# Reading an antibody interface with an NtrC family response regulator

The starting design is an antibody Fv set against a largely helical surface of its target, a DNA-binding NtrC family response regulator from Alphaproteobacteria.

Target sequence: MMIDGKRILVVEDEFIVAAMLCDTLEDNGAVPLGPVGRVAEGLTVIAQGGIDAAVLDWNLAGEPGTPLAEALAERGIPFVIATGYGSVEAPFADRPILGKPYISANLIEKLSALF

Starting design: VH: EVQLVESGGGLVQPGGSLRLSCAASGFTLSSYFLNWVRQAPGKGLEWVGEIMSGKYGGTTHYAESVKGRFTISRDDSKNSLYLQMNSLKTEDTAVYYCARSSFTRDGGIFSYTFENPWGQGTTVTVSS VL: DIVMTQTPLSLSVTPGQPASISCKSSQSLGNKLLGSALNWVLQKPGQSPQRLIYEVSNRDSGVPDRFSGSGSGTDFTLKISRVEAEDVGVYYCMQLLKSTTFGQGTKLEIK

Predicted starting complex, target first:
């Protein structure tokens, strides 16, 4: 698997959705990091390093995902943007988009394409 | 036999503190998310908060009515769940139940639900 | 928060007659990765709450088949085909998708 052994940060404020993402990643051999549900927590984890990729919920309890996307991009960490509604504007409009609600195959496909 | 037993309830003045315990037996506590649910006299059920299992970081989530005042913790080695209640208000008067919830996967579909049994409850009365 | 609205809030039913309780959520509970996170809970007089039905329609062990759950999206229903005296209590719907919330409860009485 392209994601086998990859350390993948999960950013999701819905705790059950976050748990589902983590289990799906583990089932495919990845190492989930976090999960984190707030921008500030995510920035802390990103600053610690050791992240190969991220799944970034674009709307975290009403906070925009933009500061996390900026932090990931600064460090060259690829990421997939999860959104249930709306658009992702420049400069991150070119990132892979994962539509909510997720399906496991689509999540793994989008993440694998990052490698 | 699966059991959950709450304790630590009592009478406390507004502004006071109280710590509730929930002792578990008959199952592996570490595999479950754990919840506090309360019921004010003559009222319906109100979820207080939860703590996830250690696999998912052991993070806590709270109802808006208790956020900043209540803290949920767990000690899986003692099969115990705790609720630290600070800055108590008269509206916190209730029977407090503990309950476990399971997060599982079956054939690619996840399931999240509370499990029976719930605890028998412990009564907290906040009054001058 | 997802608001759960139950109707009616009180039912008085002649034994042997059917009962129906409606539960509406303020947001869809549909999710392709998670079975619908809608449970029905019964609290009998003087007892702790107990799960009756999970994931909309699955009866818990020991729950009689006269109980059935149905629904999807925002609209859910609990039906009792023939009410018995042991069915008295307060019925709550609850959602577990976001920060668990309960409906207001429906009190079922015999008469």

Numbering is sequential along each chain. VH covers a hydrophobic patch formed by target Phe15, Ile16, Ala19 and Met20, and reaches the target's acidic Asp23, Glu26 and Asp27. VL meets the same patch and nearby target loops. All structures and binding outcomes here come from computed predictions, not measurements. Each trial mutates the current lead, initially this design.

## Trial 1

Problem: What does VH Arg105Gln do in CDR-H3?

Solution: Predicted affinity holds about level. A hydrogen bond replaces the salt bridge to target Asp27, suggesting that a neutral polar partner suffices. The lead keeps arginine.

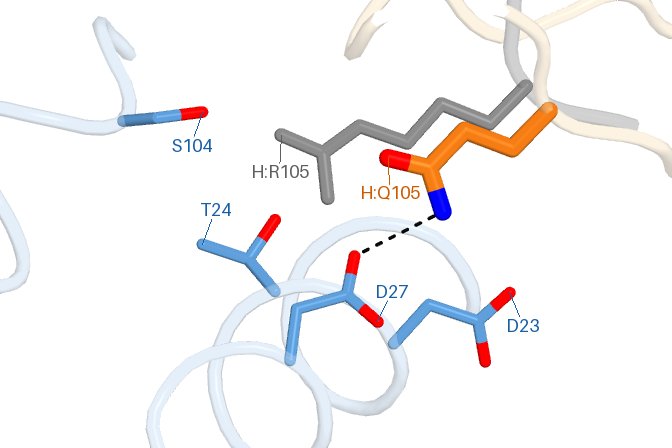
VH Arg105Gln, old side chain gray and new orange, with target Asp23, Thr24 and Asp27 in blue. These views use one predicted model apiece and draw its polar contacts as dashes; the text counts only contacts that most of the models share.

## Trial 2

Problem: How does VH Phe33Tyr fare in CDR-H1?

Solution: Predicted affinity decreases sharply. Phenylalanine rests against target Phe15 and Ile16, whereas the mutant cannot be placed reliably. A hydroxyl may be costly to bury in this hydrophobic spot. Phenylalanine stays.

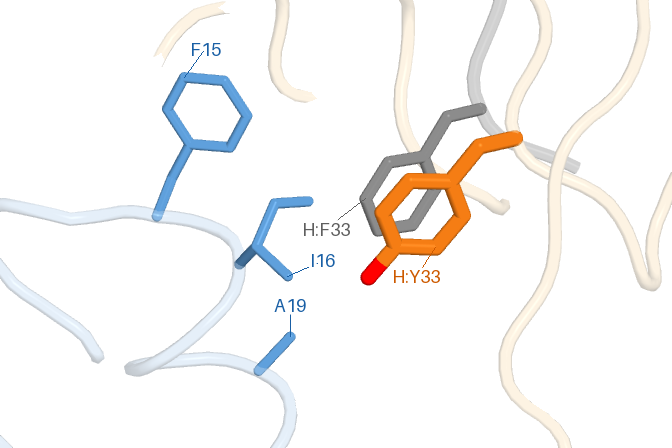
VH Phe33Tyr with target Phe15, Ile16 and Ala19.

## Trial 3

Problem: What follows from VH Tyr112Met in CDR-H3?

Solution: Predicted binding is essentially unchanged. Tyrosine touches target Phe15 and Ile16, methionine only Ile16, so the ring seems dispensable. The mutation is not carried forward.

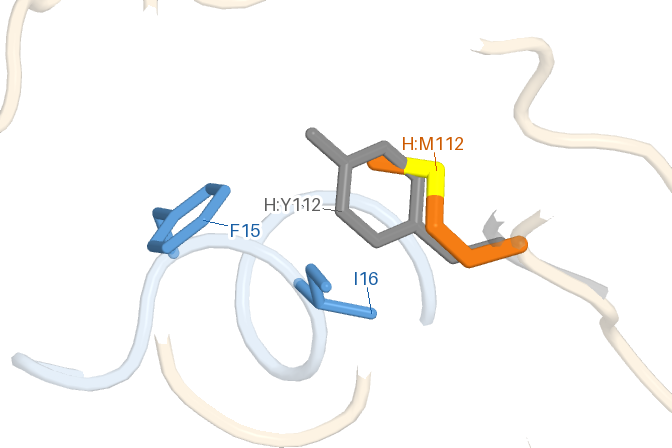
VH Tyr112Met beside target Phe15 and Ile16.

## Trial 4

Problem: Does VH Phe103Met, also in CDR-H3, alter predicted affinity?

Solution: Predicted affinity stays similar. Methionine retains target Ala19 and Met20 but loses Ile16. Contacts from VH Tyr56 to target Cys22, VH Tyr112 to target Phe15 and VL Leu34 to target Ile16 also lapse, without evident cost. The lead stands.

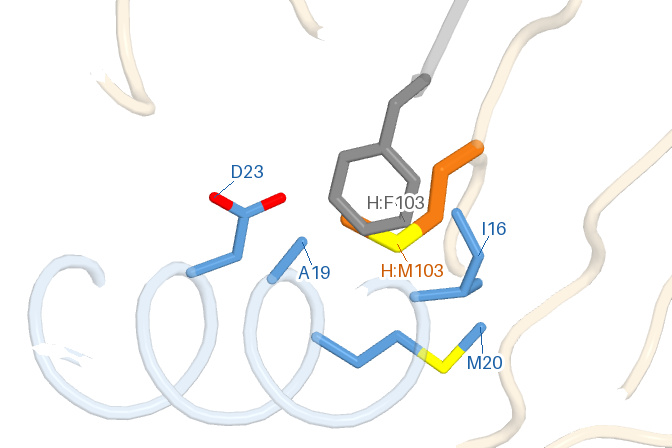
VH Phe103Met with target Ile16, Ala19 and Met20.

## Trial 5

Problem: What happens with VH Met52Leu in CDR-H2?

Solution: It is predicted to impair binding. Methionine lies against target Phe15, while leucine yields no dependable model of the complex. A branched side chain may fit less readily than a flexible one. Methionine remains.

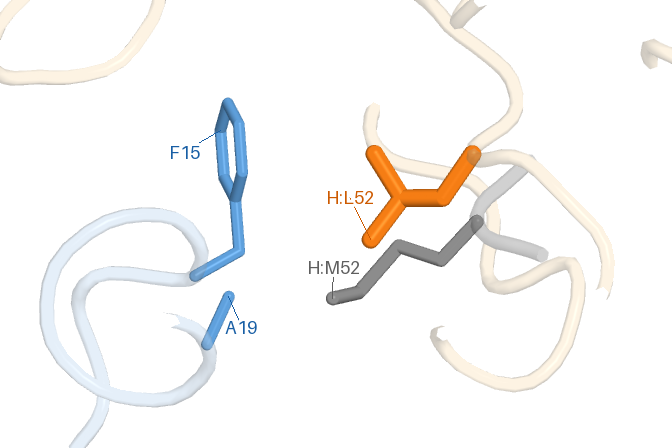
VH Met52Leu near target Phe15 and Ala19.

## Trial 6

Problem: What does the extra methyl of VL Ser99Thr do?

Solution: It makes no clear difference to predicted binding. Either residue at this CDR-L3 position only grazes target Phe15. Serine is retained.

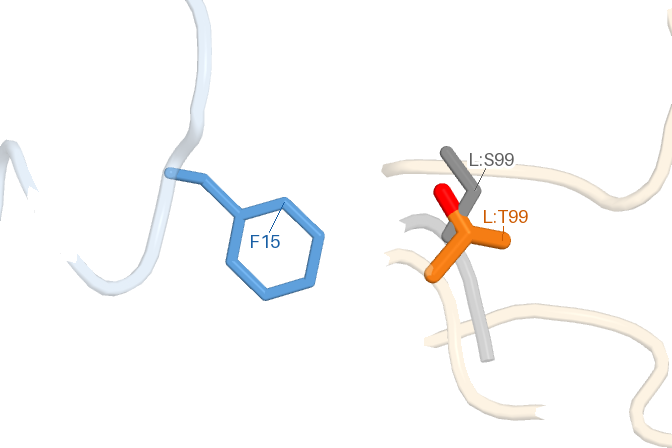
VL Ser99Thr with target Phe15.

## Trial 7

Problem: How does VL Lys98Gly fare in CDR-L3?

Solution: Predicted affinity is much the same. Lysine leans on target Glu14, while glycine merely brushes target Phe15, so the lysine contact probably contributes little. The lead is unchanged.

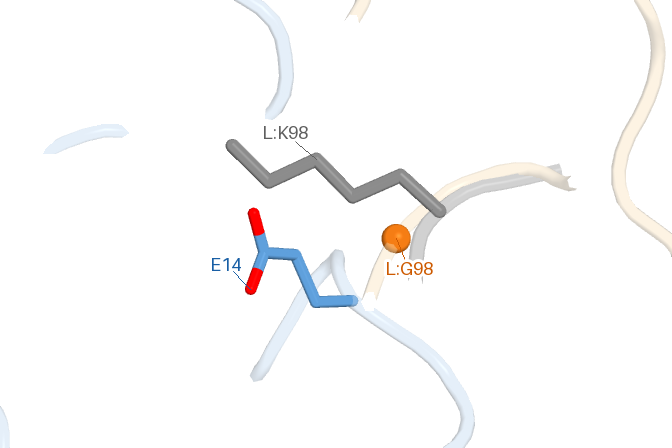
VL Lys98Gly beside target Glu14.

## Trial 8

Problem: What does the added hydroxyl of VH Phe110Tyr do in CDR-H3?

Solution: It is predicted to improve binding. The ring still meets target Met20 and Asp23, and a new hydrogen bond to Asp23 plausibly helps. Elsewhere, VH Thr59 gains a hydrogen bond to the target's Pro35 backbone, and VH Arg105 settles against target Asp23. VH Lys55 loses its salt bridge to target Glu26, and VH Phe103 leaves target Met20. This variant becomes the current lead.

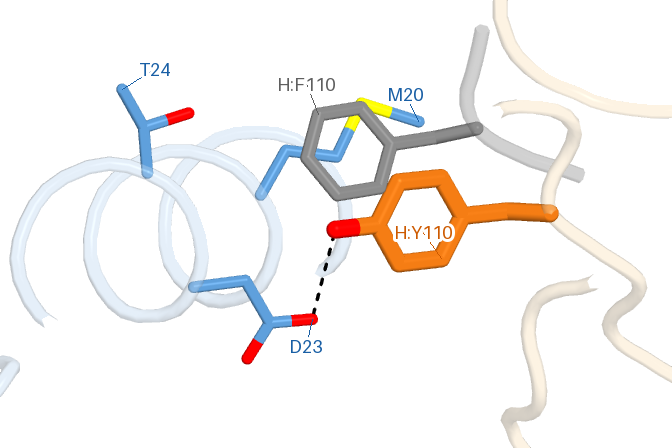
VH Phe110Tyr with target Met20, Asp23 and Thr24.

## Trial 9

Problem: How does VH Met52Trp compare with the current lead?

Solution: Predicted affinity decreases. Tryptophan keeps methionine's contacts with target Phe15 and Ala19 and adds target Ala18 and Pro35. These contacts do not explain the decline, though the rigid ring may fit awkwardly. Methionine stays.

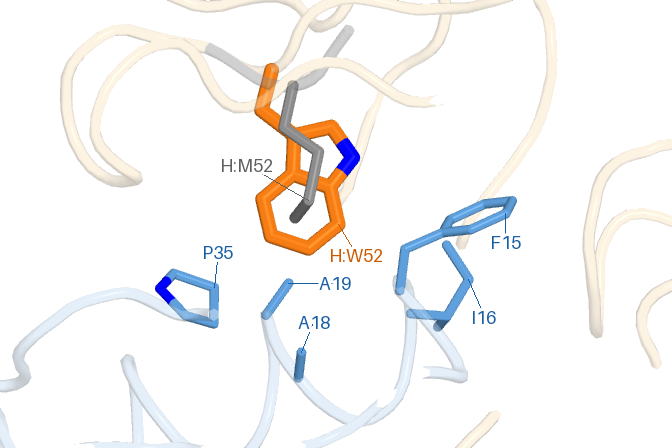
VH Met52Trp among target Phe15, Ala18, Ala19 and Pro35.

## Trial 10

Problem: What is the effect of VL Lys32Pro in CDR-L1?

Solution: Predicted affinity increases. Lysine touched target Ile103 in the starting design but has no lasting target contact in the current lead, and proline makes none either. Contacts offer no explanation, although proline might stiffen the loop favorably. The lead adopts it.

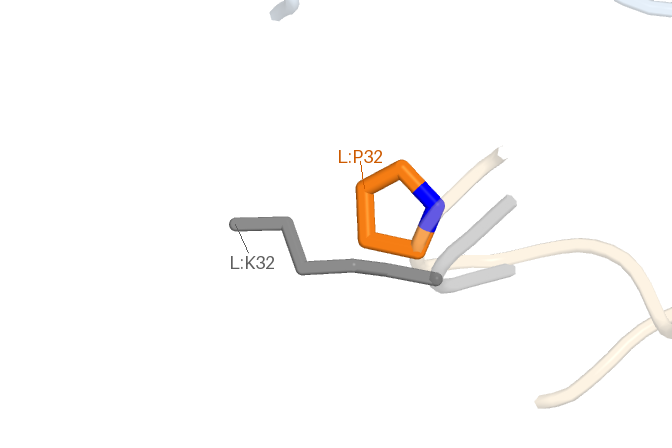
VL Lys32Pro, with no target residue near enough to draw.

## Trial 11

Problem: What comes of VH Phe103Leu?

Solution: Binding is predicted to stay comparable. Phenylalanine presses on target Ile16 and Ala19; leucine only skims these and Phe15. VH Glu50 and His61 lose target Phe15, VH Tyr110 trades packing against target Asp23 for Ile16, and VL Leu33 gains target Val17. The shifts may offset one another. Phenylalanine is kept.

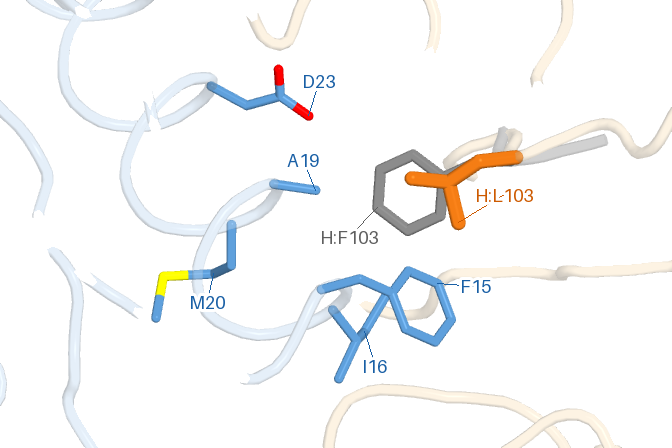
VH Phe103Leu with target Phe15, Ile16 and Ala19.

## Trial 12

Problem: How does VH Tyr110Trp fare?

Solution: The mutation is predicted to improve binding. Like tyrosine, tryptophan contacts target Met20 and Asp23 and hydrogen-bonds to Asp23; its larger ring may fill the site better. VH Phe103 regains target Met20 and VL Leu33 regains target Ile103, while the contacts VH Thr59 and Arg105 gained in trial 8 disappear. Tryptophan is carried forward.

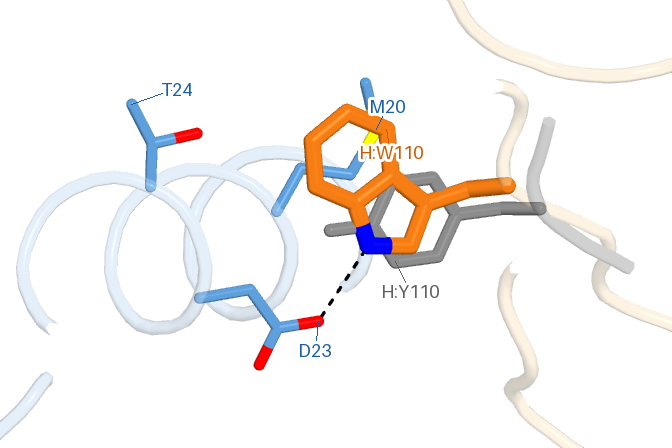
VH Tyr110Trp beside target Met20, Asp23 and Thr24.

## Trial 13

Problem: What does VL Leu33Asn do in CDR-L1?

Solution: Predicted affinity hardly moves. Asparagine keeps target Met20, loses target Ile103 and hydrogen-bonds to the target's Tyr102 backbone, perhaps an even exchange. The lead keeps leucine.

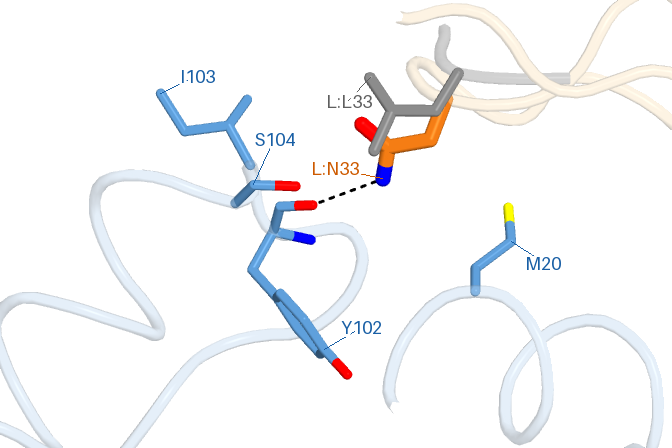
VL Leu33Asn with target Met20, Tyr102 and Ile103.

## Trial 14

Problem: What follows from VL Ser99Gly?

Solution: The predicted effect on binding is neutral. Serine has no persistent target contact in this lead, and glycine only grazes target Glu14 and Phe15. Serine stays.

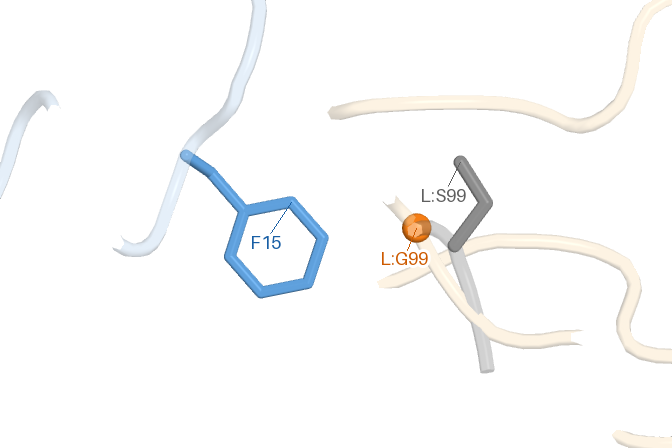
VL Ser99Gly near target Phe15.

## Trial 15

Problem: What happens with VH Lys55Phe in CDR-H2?

Solution: Predicted affinity decreases. In the current lead, lysine forms salt bridges with target Asp23 and Glu26, whereas phenylalanine simply rests against Glu26. Losing the charge pairing probably outweighs the restored hydrogen bond from VH Thr59 to the target's Pro35 backbone. Lysine remains.

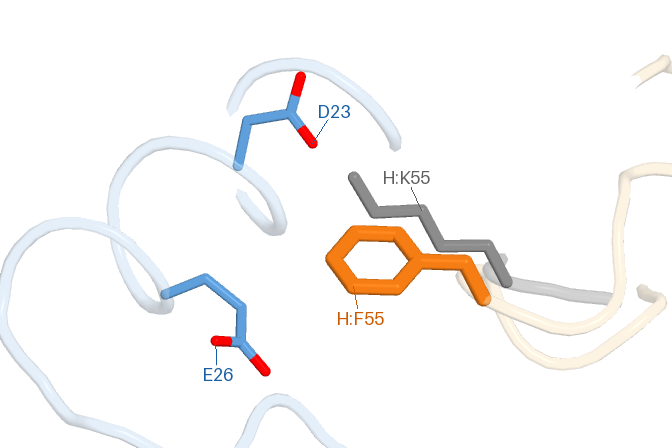
VH Lys55Phe with target Asp23 and Glu26.

## Trial 16

Problem: What is the effect of VH Tyr112Asn?

Solution: It is predicted to impair binding. Asparagine keeps target Ile16 and loses Phe15, but so did the tolerated methionine in an earlier lead, so its small size and polarity are likelier causes. VH Phe33 also loses target Phe15, and VH Met52 loses target Ala19. Tyrosine is retained.

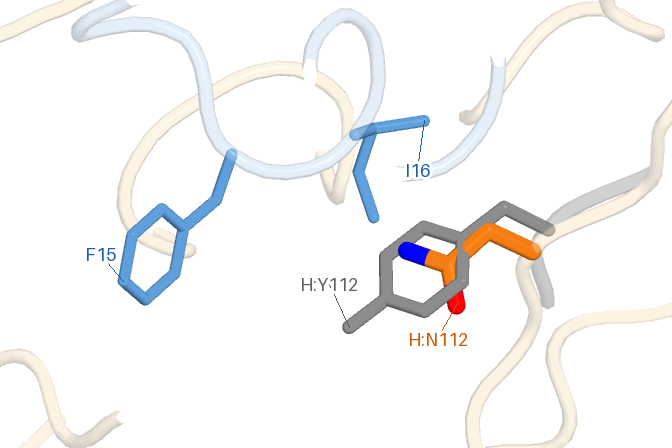
VH Tyr112Asn beside target Phe15 and Ile16.

## Trial 17

Problem: How does the charge reversal VH Glu50Lys fare in CDR-H2?

Solution: Predicted affinity is about the same. Both side chains lie against target Phe15, suggesting that packing matters more than charge here. VH Met52 loses target Ala19 without apparent penalty. The lead stands.

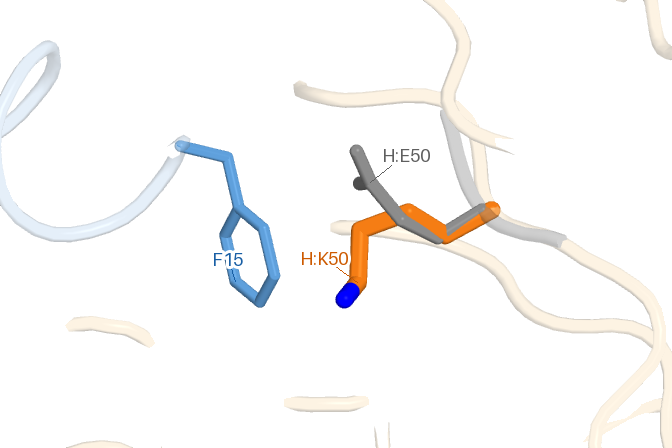
VH Glu50Lys with target Phe15.

## What the target asks of a binder

The best design carries VH Phe110Trp, reached through tyrosine, and VL Lys32Pro. Its predicted affinity is far higher than the starting design's, and its interface is modelled with confidence.

Final design: VH: EVQLVESGGGLVQPGGSLRLSCAASGFTLSSYFLNWVRQAPGKGLEWVGEIMSGKYGGTTHYAESVKGRFTISRDDSKNSLYLQMNSLKTEDTAVYYCARSSFTRDGGIWSYTFENPWGQGTTVTVSS VL: DIVMTQTPLSLSVTPGQPASISCKSSQSLGNPLLGSALNWVLQKPGQSPQRLIYEVSNRDSGVPDRFSGSGSGTDFTLKISRVEAEDVGVYYCMQLLKSTTFGQGTKLEIK

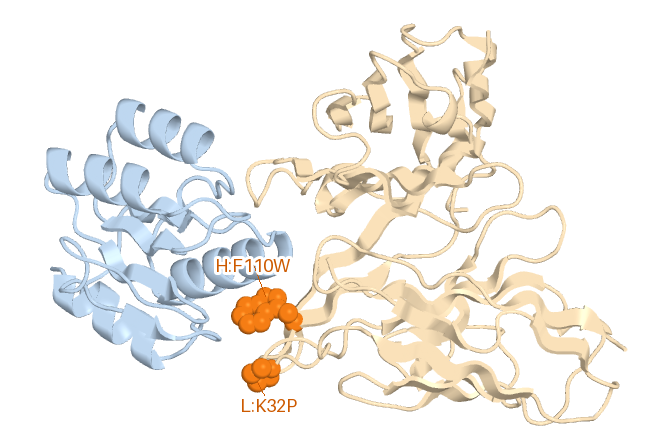
The final complex, target pale blue and binder pale orange, with side chains that differ from the start as orange spheres.

The predictions favor hydrophobic cover over target Phe15, Ile16, Ala19 and Met20: phenylalanine at VH 33, flexible methionine at VH 52, a nonpolar side chain at VH 103, and tyrosine or methionine at VH 112. Toward the target's acidic residues, they favor lysine at VH 55 and a large aromatic hydrogen-bond donor at VH 110, with arginine or glutamine serving at VH 105. VH Tyr56 also hydrogen-bonds to target Asp23, though no trial varies it. Proline is favored at VL 32 without steady contact, while VH 50 and VL 33, 98 and 99 tolerate the mutations tried.

The predictions argue against adding a hydroxyl at VH 33, placing branched or bulky residues at VH 52, trading the charge at VH 55 for a nonpolar ring, or putting a short polar side chain at VH 112.